The binder covered two adjoining surfaces of the hydrogenase maturation factor HypA from Wolinella succinogenes: the exposed edge of a β-strand near the C-terminus, and a largely nonpolar face formed by the N-terminal helix and a neighboring helix. In the starting design, a 63-residue minibinder, one strand and the loop after it paired with that edge, while the binder's helices lay across the helical face.

Target sequence: MHEYSIVTALLELCENHAKSNKAKKVTKVVVALGERSGVEPQLLESAFEVFKLDSVCAESELVIETKPMKFRCRSCGAEFLPKGIDFGSCEVCKAPNPELVGGKEMHLQSLEMEAEDEG

Starting binder sequence: QQQQFQNAEIDIRRRGGGIQIIIRFRIDLQEIYERNRRDDEELMRLFIRKARETGLYHLLFNV

Co-folded model of the target and the binder:
């Protein structure tokens, strides 16, 4: 179960960015998770809620944006979403073996922080 | 224009007595996780201890 390790890495990243921007706290963390990322959103949320309490993110909200599966043709570059379970060929040029290009995301998308006013 | 950037984008706004900073980027957490990997059992025990210490007992039902 790697959700706990992901959260600790995420919080370290948030801390580093907060320090770089002289922020006093992080208020919002947005993460993109693909349908095929292997990460359970509810477990990620629970881990974040507990581990954030000793960090600059203690009062922050975690927002998880889920991303659908998406394919790209290796021959012509067309991108398409699966139609049921039939995604073995490009819907434009009929070439076989399209590649999965969306749905495995595990990205930090954005941070919102508050910094002290100068003084 | 956030949809035109593939790199980090920073938006700074003055709000009341403070400064709001919004950073938009696309940082791959998988690479960071693999670089900073820790023992999953150790982290589970830490999660349980911290949830108990802070009174967040309802989160233990998801373990």
């Amino acid at each position: 179960m790697h959700e706990y390790s992901i959260v600790t890495a995420l919080l370290e990243l948030c801390e580093n960015h907060a320090k770089s921007n002289k922020a006093k706290k992080v208020t919002k963390v947005v993460v993109a998770l693909g349908e095929r990322s292997g990460v359970e959103p509810q477990l990620l949320e629970s881990a974040f809620e507990v581990f954030k309490l000793d960090s600059v993110c203690a009062e922050s909200e975690l927002v998880i944006e889920t991303k659908p599966m998406k394919f790209r043709c290796r021959s012509c570059g067309a991108e398409f979403l699966p139609k049921g379970i039939d995604f073995g060929s490009c819907e434009v040029c009929k070439a076989p073996n399209p590649e999965l290009v969306g749905g495995k995301e595990m990205h930090l998308q954005s941070l919102e922080m508050e910094a002290e006013d100068e003084g | 224009q956030q949809q035109q950037f593939q790199n980090a984008e920073i938006d700074i706004r003055r709000r009341g007595g403070g400064i709001q900073i919004i950073i938009r980027f696309r940082i791959d957490l998988q690479e960071i996780y693999e670089r900073n990997r820790r023992d999953d059992e150790e982290l589970m025990r830490l999660f349980i201890r911290k949830a108990r210490e802070t009174g967040l007992y309802h989160l233990l039902f998801n373990v």

All structures and effects on binding described here were predicted by computation, and none was measured in a laboratory. Each candidate was made from the reference, the best design up to that point, and compared with it. Substitutions were always in the binder.

The first candidate carried F25S, in the loop after the binder's pairing strand. Phe25 had rested against target His17 and the stretch from Leu108 to Leu111. The ranking hardly moved, and the reference was kept. Ser25 gave up that packing, but retained the main-chain hydrogen bond to target Gln109 and added a bond to the backbone of Leu108, which may have offset the loss.

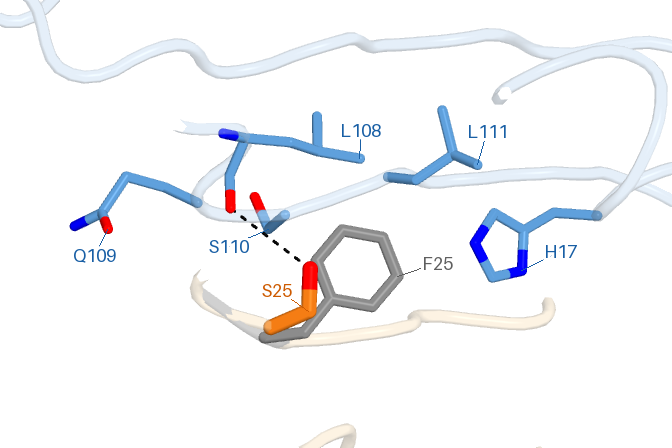
F25S beside target His17 and Leu108 to Leu111, with the old side chain in gray, the new one in orange and target residues in blue. The close-ups each come from a single predicted structure, whose polar contacts are dashed; the text goes by what most predictions agree on, which may be fewer bonds.

L46Y changed a leucine in the binder's second helix that touched target Phe51. Predicted binding was essentially unchanged, and the substitution was not adopted. Tyr46 still met Phe51 and hydrogen-bonded to target Asp54, but an exposed bond competes with water and may have added little.

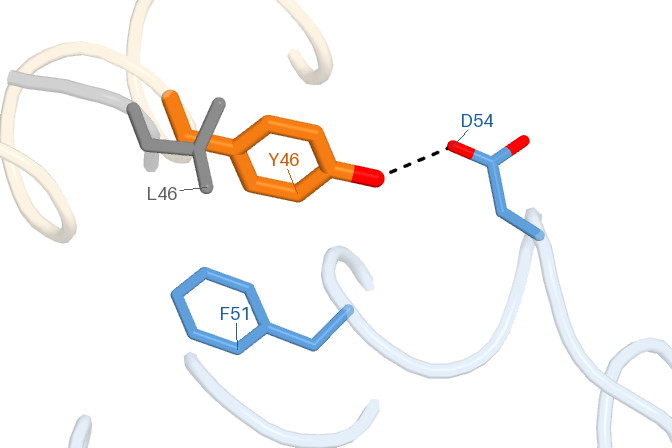
L46Y with target Phe51 and Asp54.

L43Q and L46W were tried together in the same helix, where Leu43 had lain against target Tyr4 and Ser5, and Leu46 against target Phe51. The pair ranked far worse and was dropped. The binder could not be placed reliably, so there were no new contacts to read. A polar amide in a packed site or an oversized indole could have been responsible.

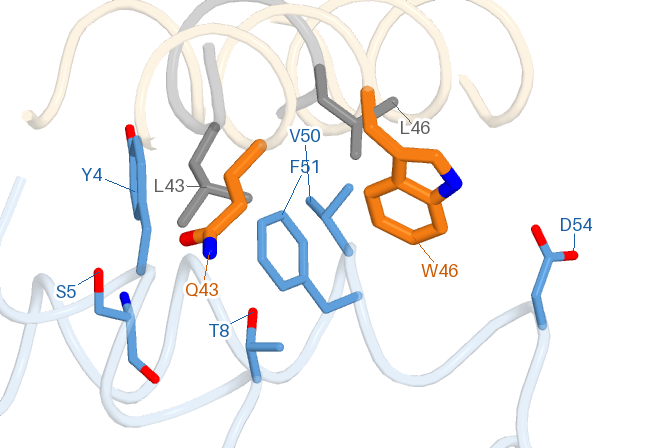
L43Q and L46W with target Tyr4, Ser5, Phe51 and Asp54.

The next candidate combined G17K, D28G and L59F. Gly17 had grazed target Asp117, Asp28 had leaned on target His107, and Leu59 on target Ser46. The calculation disfavored the set. Phe59 reached further, to target Glu49 and Val50, but Lys17 found no lasting partner, Gly28 made only glancing contact, and binder Ile27 and Leu29 stopped packing against target Leu108. The glycine may have loosened that loop.

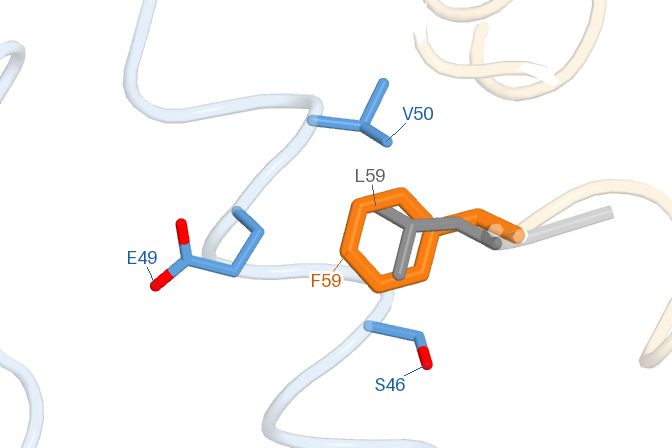
L59F with target Ser46, Glu49 and Val50.

L29I was paired with A51N. Leu29, in the binder's first helix, had nestled among target Leu10, Val31 and Met106 to Leu108, while Ala51 only brushed target Val50. These substitutions were predicted to weaken binding greatly, and no dependable model of the complex emerged. Isoleucine branches close to the backbone and may have fitted the pocket poorly, though the asparagine could also have contributed.

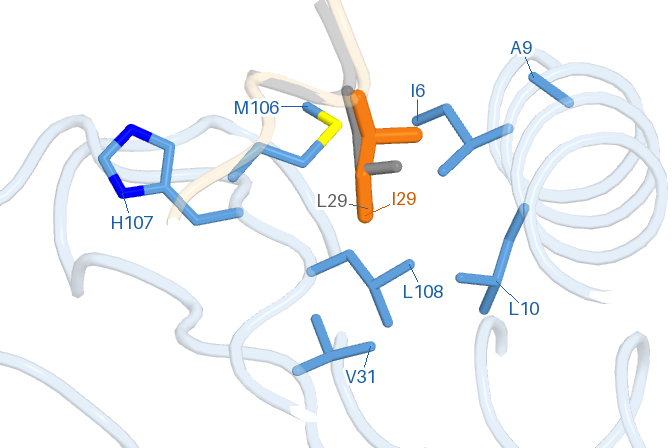
L29I among target Leu10, Val31 and Met106 to Leu108.

F25M returned to the phenylalanine lying between target His17 and the edge strand. This candidate ranked better and became the reference. Met25 packed against target Leu108, Ser110 and Leu111 and preserved the backbone bond to Gln109. A flexible nonpolar chain probably settled along the strand more easily than the ring, while supplying packing that serine could not.

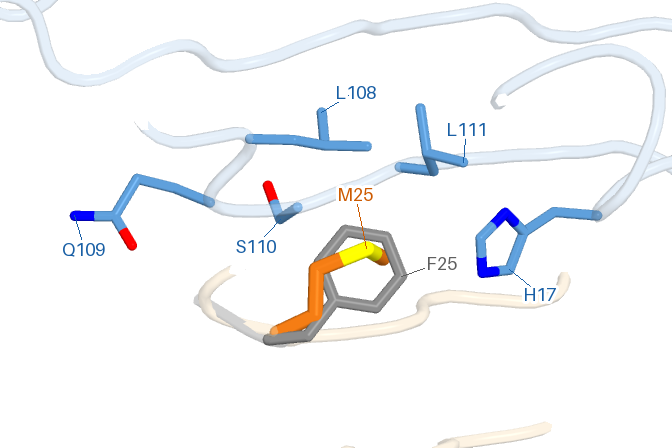
F25M with target His17 and Leu108 to Leu111.

G18E and D40E introduced two glutamates. Gly18 had skimmed target Asp117, and Asp40 had hydrogen-bonded to target Ser5 and the backbone of Met1. The calculation favored the pair, and both were carried forward. Glu40 kept the Ser5 bond, lay against target His2 and Tyr4, and bonded to the backbone of Glu3, Tyr4 and Ser5. A carboxylate suits the free amide groups at the start of a helix, so this cap plausibly explained the gain despite the nearby charge of Glu3. Glu18, which sat near the like charge of target Glu114, was not tested separately.

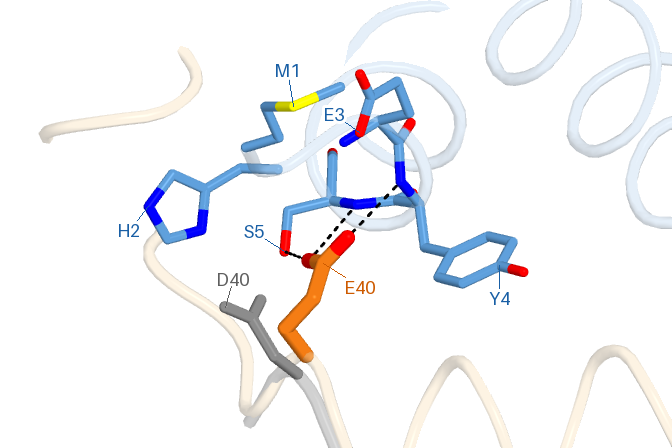
D40E with target Met1 to Ser5.

F5P, R26Y and F47L came as a group. Phe5 had no stable partner, Arg26 touched target His107, and Phe47 sat among target Tyr4, Ser46, Ala47, Val50 and Phe51. A large reduction in affinity was expected, so the reference stood. No bound arrangement could be trusted. Removing the well-enclosed ring of Phe47 was a likely cause, although the three effects could not be separated.

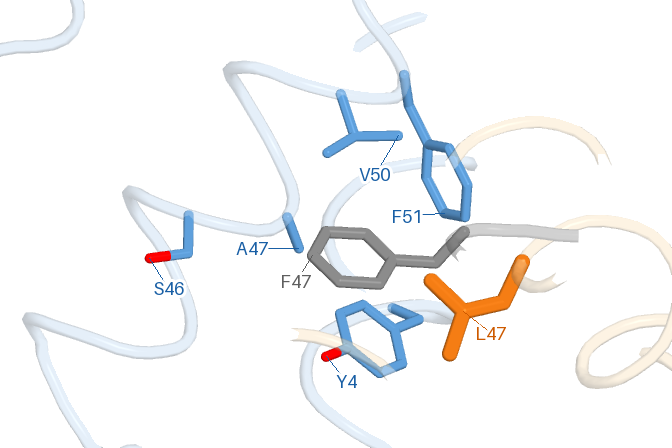
F47L among target Tyr4, Ser46, Ala47, Val50 and Phe51.

Another candidate carried F5M, I21E and L29V. Phe5 still lacked a steady contact, Ile21 lay on target Met113 and Ala115, and Leu29 filled the pocket by target Leu10 and Val31. It ranked far worse. Met5 found no partner, Glu21 kept its backbone bond but lost its packing, and Val29 touched target Ala9 and Leu108 but no longer reached Val31. Either a charge on a nonpolar patch or an underfilled pocket could account for the decline.

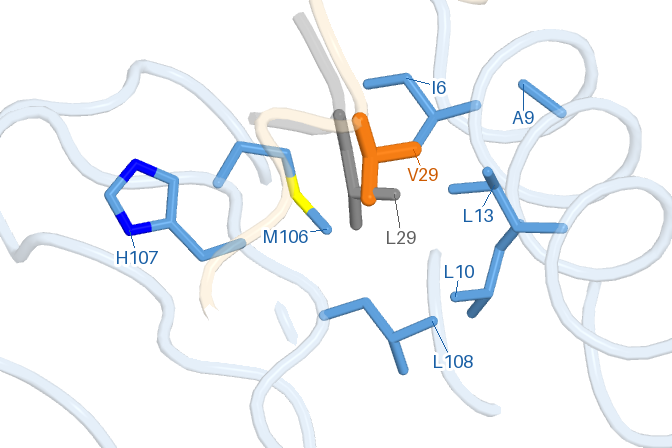
L29V with target Ala9, Leu10 and Met106 to Leu108.

Y33R replaced a tyrosine in the binder's first helix that lay against target His2, Ser5 and Ile6 and hydrogen-bonded to His2. Predicted to strengthen binding, it entered the reference. Arg33 had the same contacts, so these did not explain the gain. A small shift of the binder may have helped, since its Glu18 formed a salt bridge with target Lys24, and its Leu29 and Ile32 reached target Ile6 and Ala9, respectively.

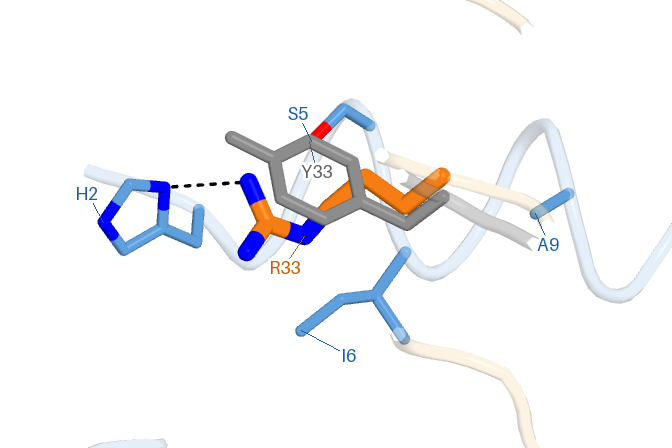
Y33R with target His2, Ser5, Ile6 and Ala9.

L43A shortened the leucine that by then touched target Tyr4, Ser5 and Thr8. The calculation strongly disfavored it. Ala43 remained against Tyr4 and Ser5 but fell short of Thr8. As a lone substitution, it gave direct evidence that this position mattered, most likely because leucine's bulk filled the space against the target's N-terminal helix.

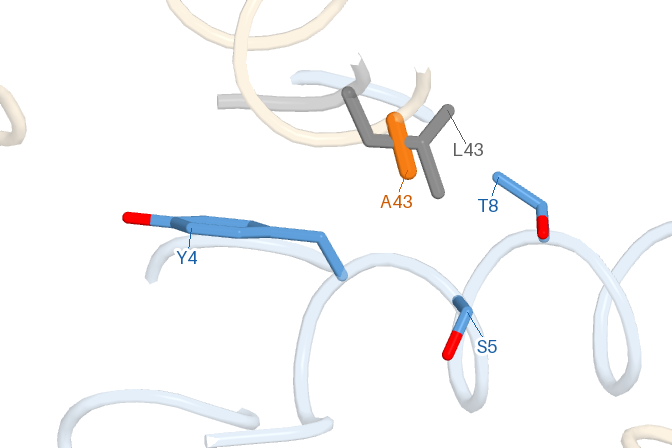
L43A with target Tyr4, Ser5 and Thr8.

I23A was combined with Q30E. Ile23, in the pairing strand, had touched target Met113 and made a backbone bond with Leu111, while Gln30 scarcely reached target Met106. The candidate was expected to enhance affinity and took over as the reference. Ala23 kept only the backbone bond, and Glu30 settled against Met106. Strand pairing apparently needed no large side chain at position 23, though which substitution brought the gain was unclear.

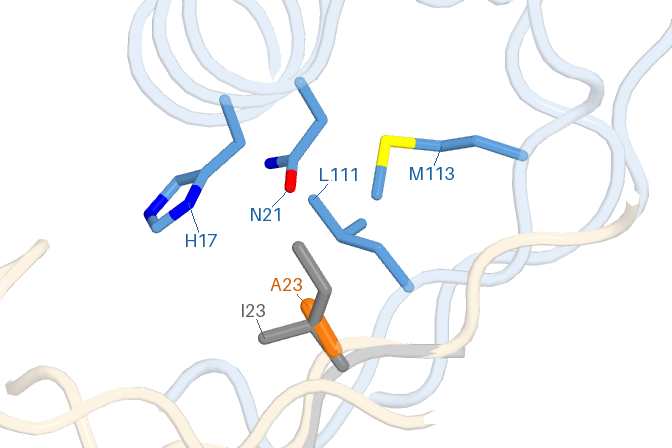
I23A with target His17, Asn21, Leu111 and Met113.

Q20N and N36E altered two hydrogen-bonding residues, Gln20 being bonded to target Glu112 and Asn36 to target Glu12. The result ranked worse and was set aside. Both bonds disappeared. Asn20 was probably too short to reach its partner, and Glu36 put a negative charge next to Glu12, where an amide had been able to donate a hydrogen bond.

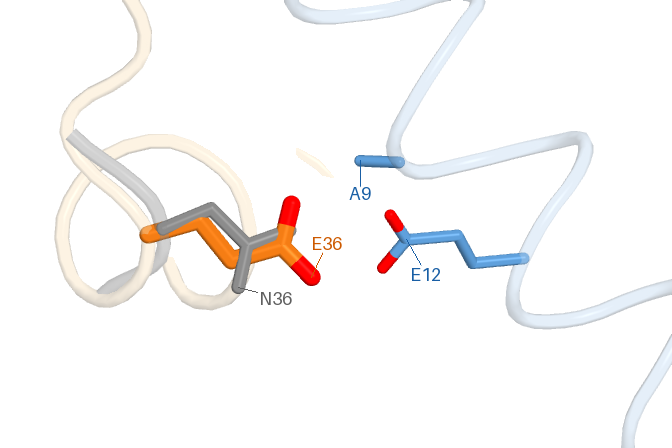
N36E with target Ala9 and Glu12.

F5K, A23L and F47L followed. In this reference Phe5 lay on target Asn16, His17 and Ser20, Ala23 made just its backbone bond, and Phe47 bridged the two target helices. Binding was predicted to weaken sharply. Leu23 gained packing against target His17, Asn21 and Met113, but Lys5 held no steady contact and Leu47 retained only target Tyr4 and Phe51. This second large loss involving F47L again suggested a need for the ring.

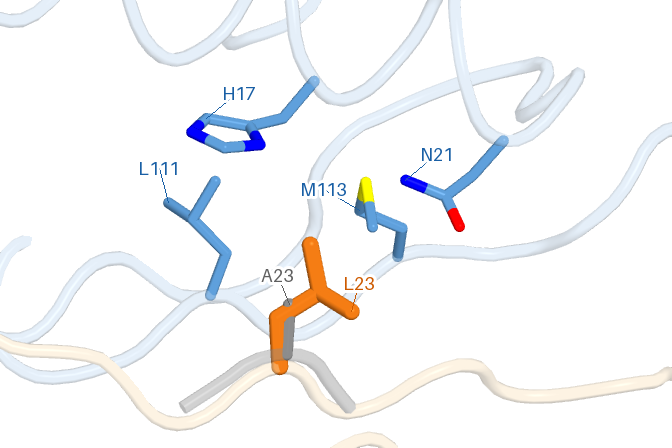
A23L with target His17, Asn21, Leu111 and Met113.

F5L, I27T and M44R all faced the target's N-terminal helix, with Phe5 on target Asn16, His17 and Ser20, Ile27 on target Leu13, and Met44 on target Tyr4. The candidate ranked better, and all three were kept. Leu5 held Asn16 and His17, Thr27 and Arg44 retained their predecessors' contacts, and binder Met25 added packing against target Gln109. These modest differences offered no clear explanation.

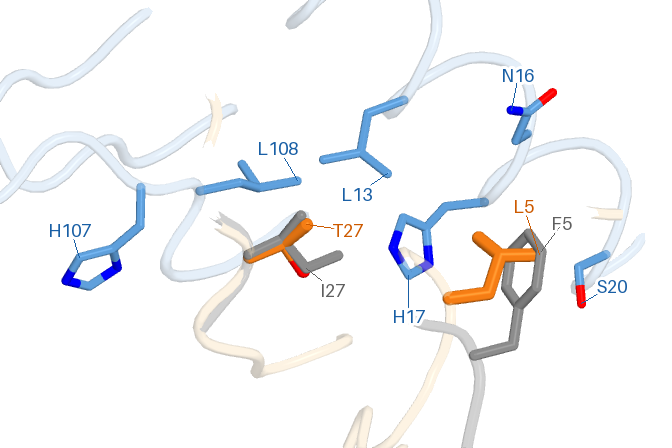
I27T and F5L with target Leu13, Asn16, His17, Ser20 and Leu108.

E40I, L43Y and L59D changed the glutamate capping the target's N-terminal helix, the leucine on target Tyr4, Ser5 and Thr8, and the leucine on target Ser46. This combination was heavily disfavored by the calculation. Ile40 touched only target Met1, Tyr43 kept the same neighbors, and Asp59 had no persistent contact. Isoleucine's side chain cannot accept hydrogen bonds, so the missing cap probably contributed.

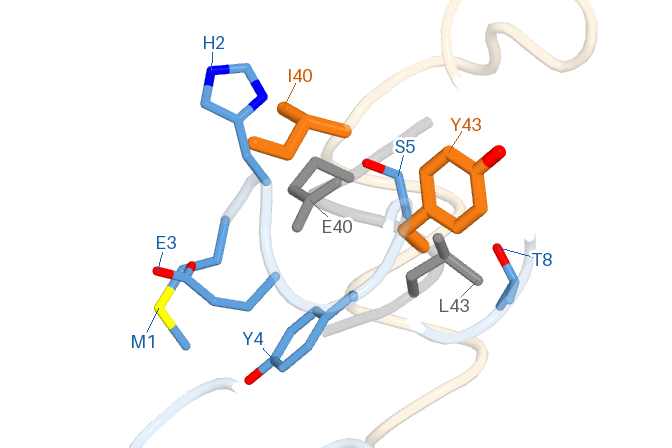
E40I and L43Y with target Met1 to Ser5 and Thr8.

F47M was then tested with L59D, replacing the ring between the target helices and the leucine beside target Ser46. Affinity was expected to fall substantially. Met47 kept most of the ring's partners but lost Ser46, Asp59 again disengaged, and binder Glu40 lost its bond to the backbone of target Glu3. Poorer nonpolar coverage around Ser46 was a plausible cause, to which either substitution could have contributed.

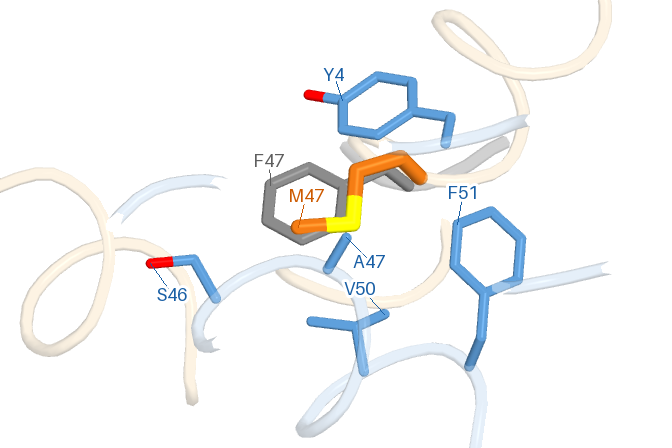
F47M among target Tyr4, Ser46, Ala47, Val50 and Phe51.

M25L came with K50H. Met25 had contacted target His17 and Leu108 to Leu111, while Lys50 lay across target Val50 and Phe51 and formed a salt bridge with Asp54. The pair ranked far below the reference. Leu25 lost packing against target Gln109 and Ser110, and His50 kept the nonpolar contacts without the salt bridge. Histidine is shorter than lysine and mostly uncharged, and leucine is less pliable than methionine, so both may have mattered.

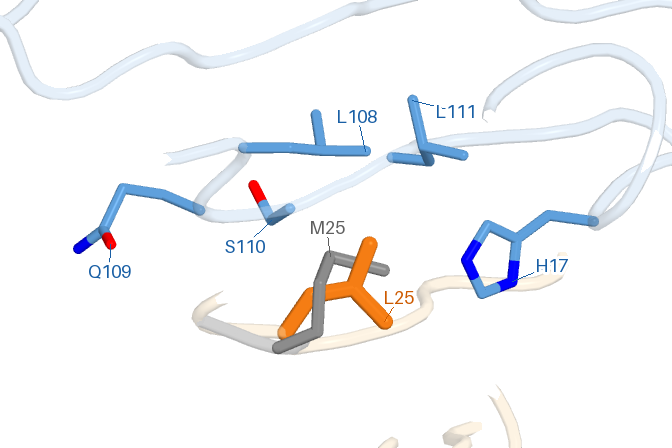
M25L with target His17 and Leu108 to Leu111.

R26W replaced a loop arginine that both touched and hydrogen-bonded to target His107. The calculation showed no clear preference, and the reference was retained. Trp26 kept both interactions and spread onto target Ala32, Glu105 and Gln109. The wider footprint brought no predicted benefit, perhaps because the added contacts were shallow.

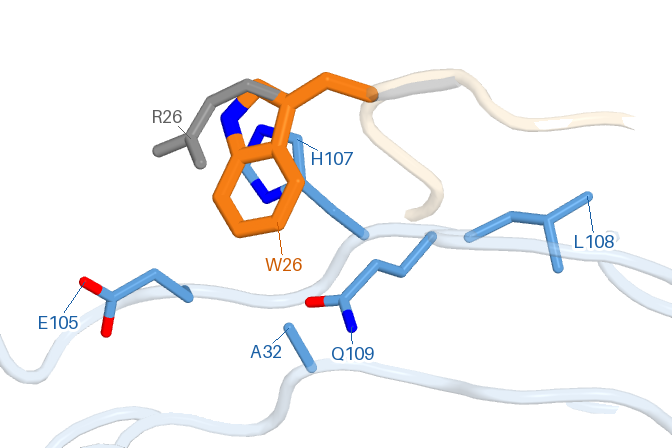
R26W with target Ala32, Glu105, His107, Leu108 and Gln109.

The best design overall was the reference established by F5L, I27T and M44R, which also carried G18E, I23A, F25M, Q30E, Y33R and D40E. It ranked far better than the starting design, and its interface was predicted with confidence.

Final binder sequence: QQQQLQNAEIDIRRRGGEIQIIARMRTDLEEIRERNRRDEEELRRLFIRKARETGLYHLLFNV

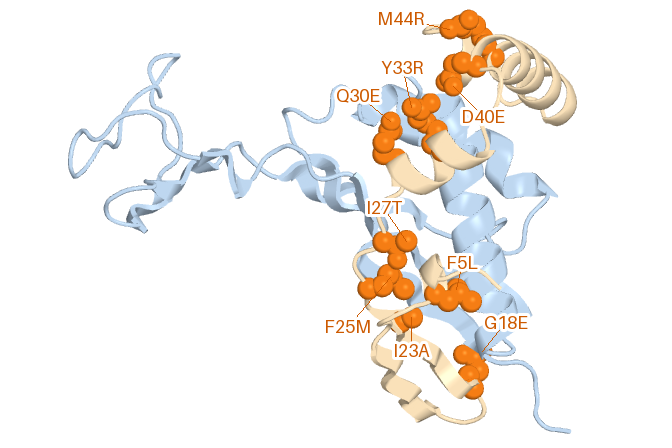
The final complex, with the target in pale blue, the binder in pale orange and side chains that differ from the start as orange spheres.

Along the target's edge strand, the predictions favored a binder that paired its backbone with Met106 through Ala115, using binder positions 19, 21, 23, 25, 27 and 29. The preferred designs had nonpolar Ile21 over target Met113, flexible Met25 along the strand, and Leu29 reaching into the pocket at target Leu10 and Val31. Alanine sufficed at position 23. On the helical face they favored leucine at 43 against target Tyr4 and Thr8, phenylalanine at 47 between the two helices, and leucine at 59 beside target Ser46. Around this core, binder Glu40 capped the target's N-terminal helix, Arg33 lay beside target His2, Lys50 paired with target Asp54, and the amides of binder Gln20 and Asn36 met target Glu112 and Glu12.

Single substitutions supported the choices at 25, 33 and 43, and alanine at 43 was the clearest thing to avoid. The other warnings came from combinations and were less certain: β-branched residues at 29, nonaromatic residues at 47, acids at 21, 36 or 59, and loss of the cap at 40 or the salt bridge at 50. Aromatic side chains at 26 and 46, tried alone, added contacts without improving predicted binding.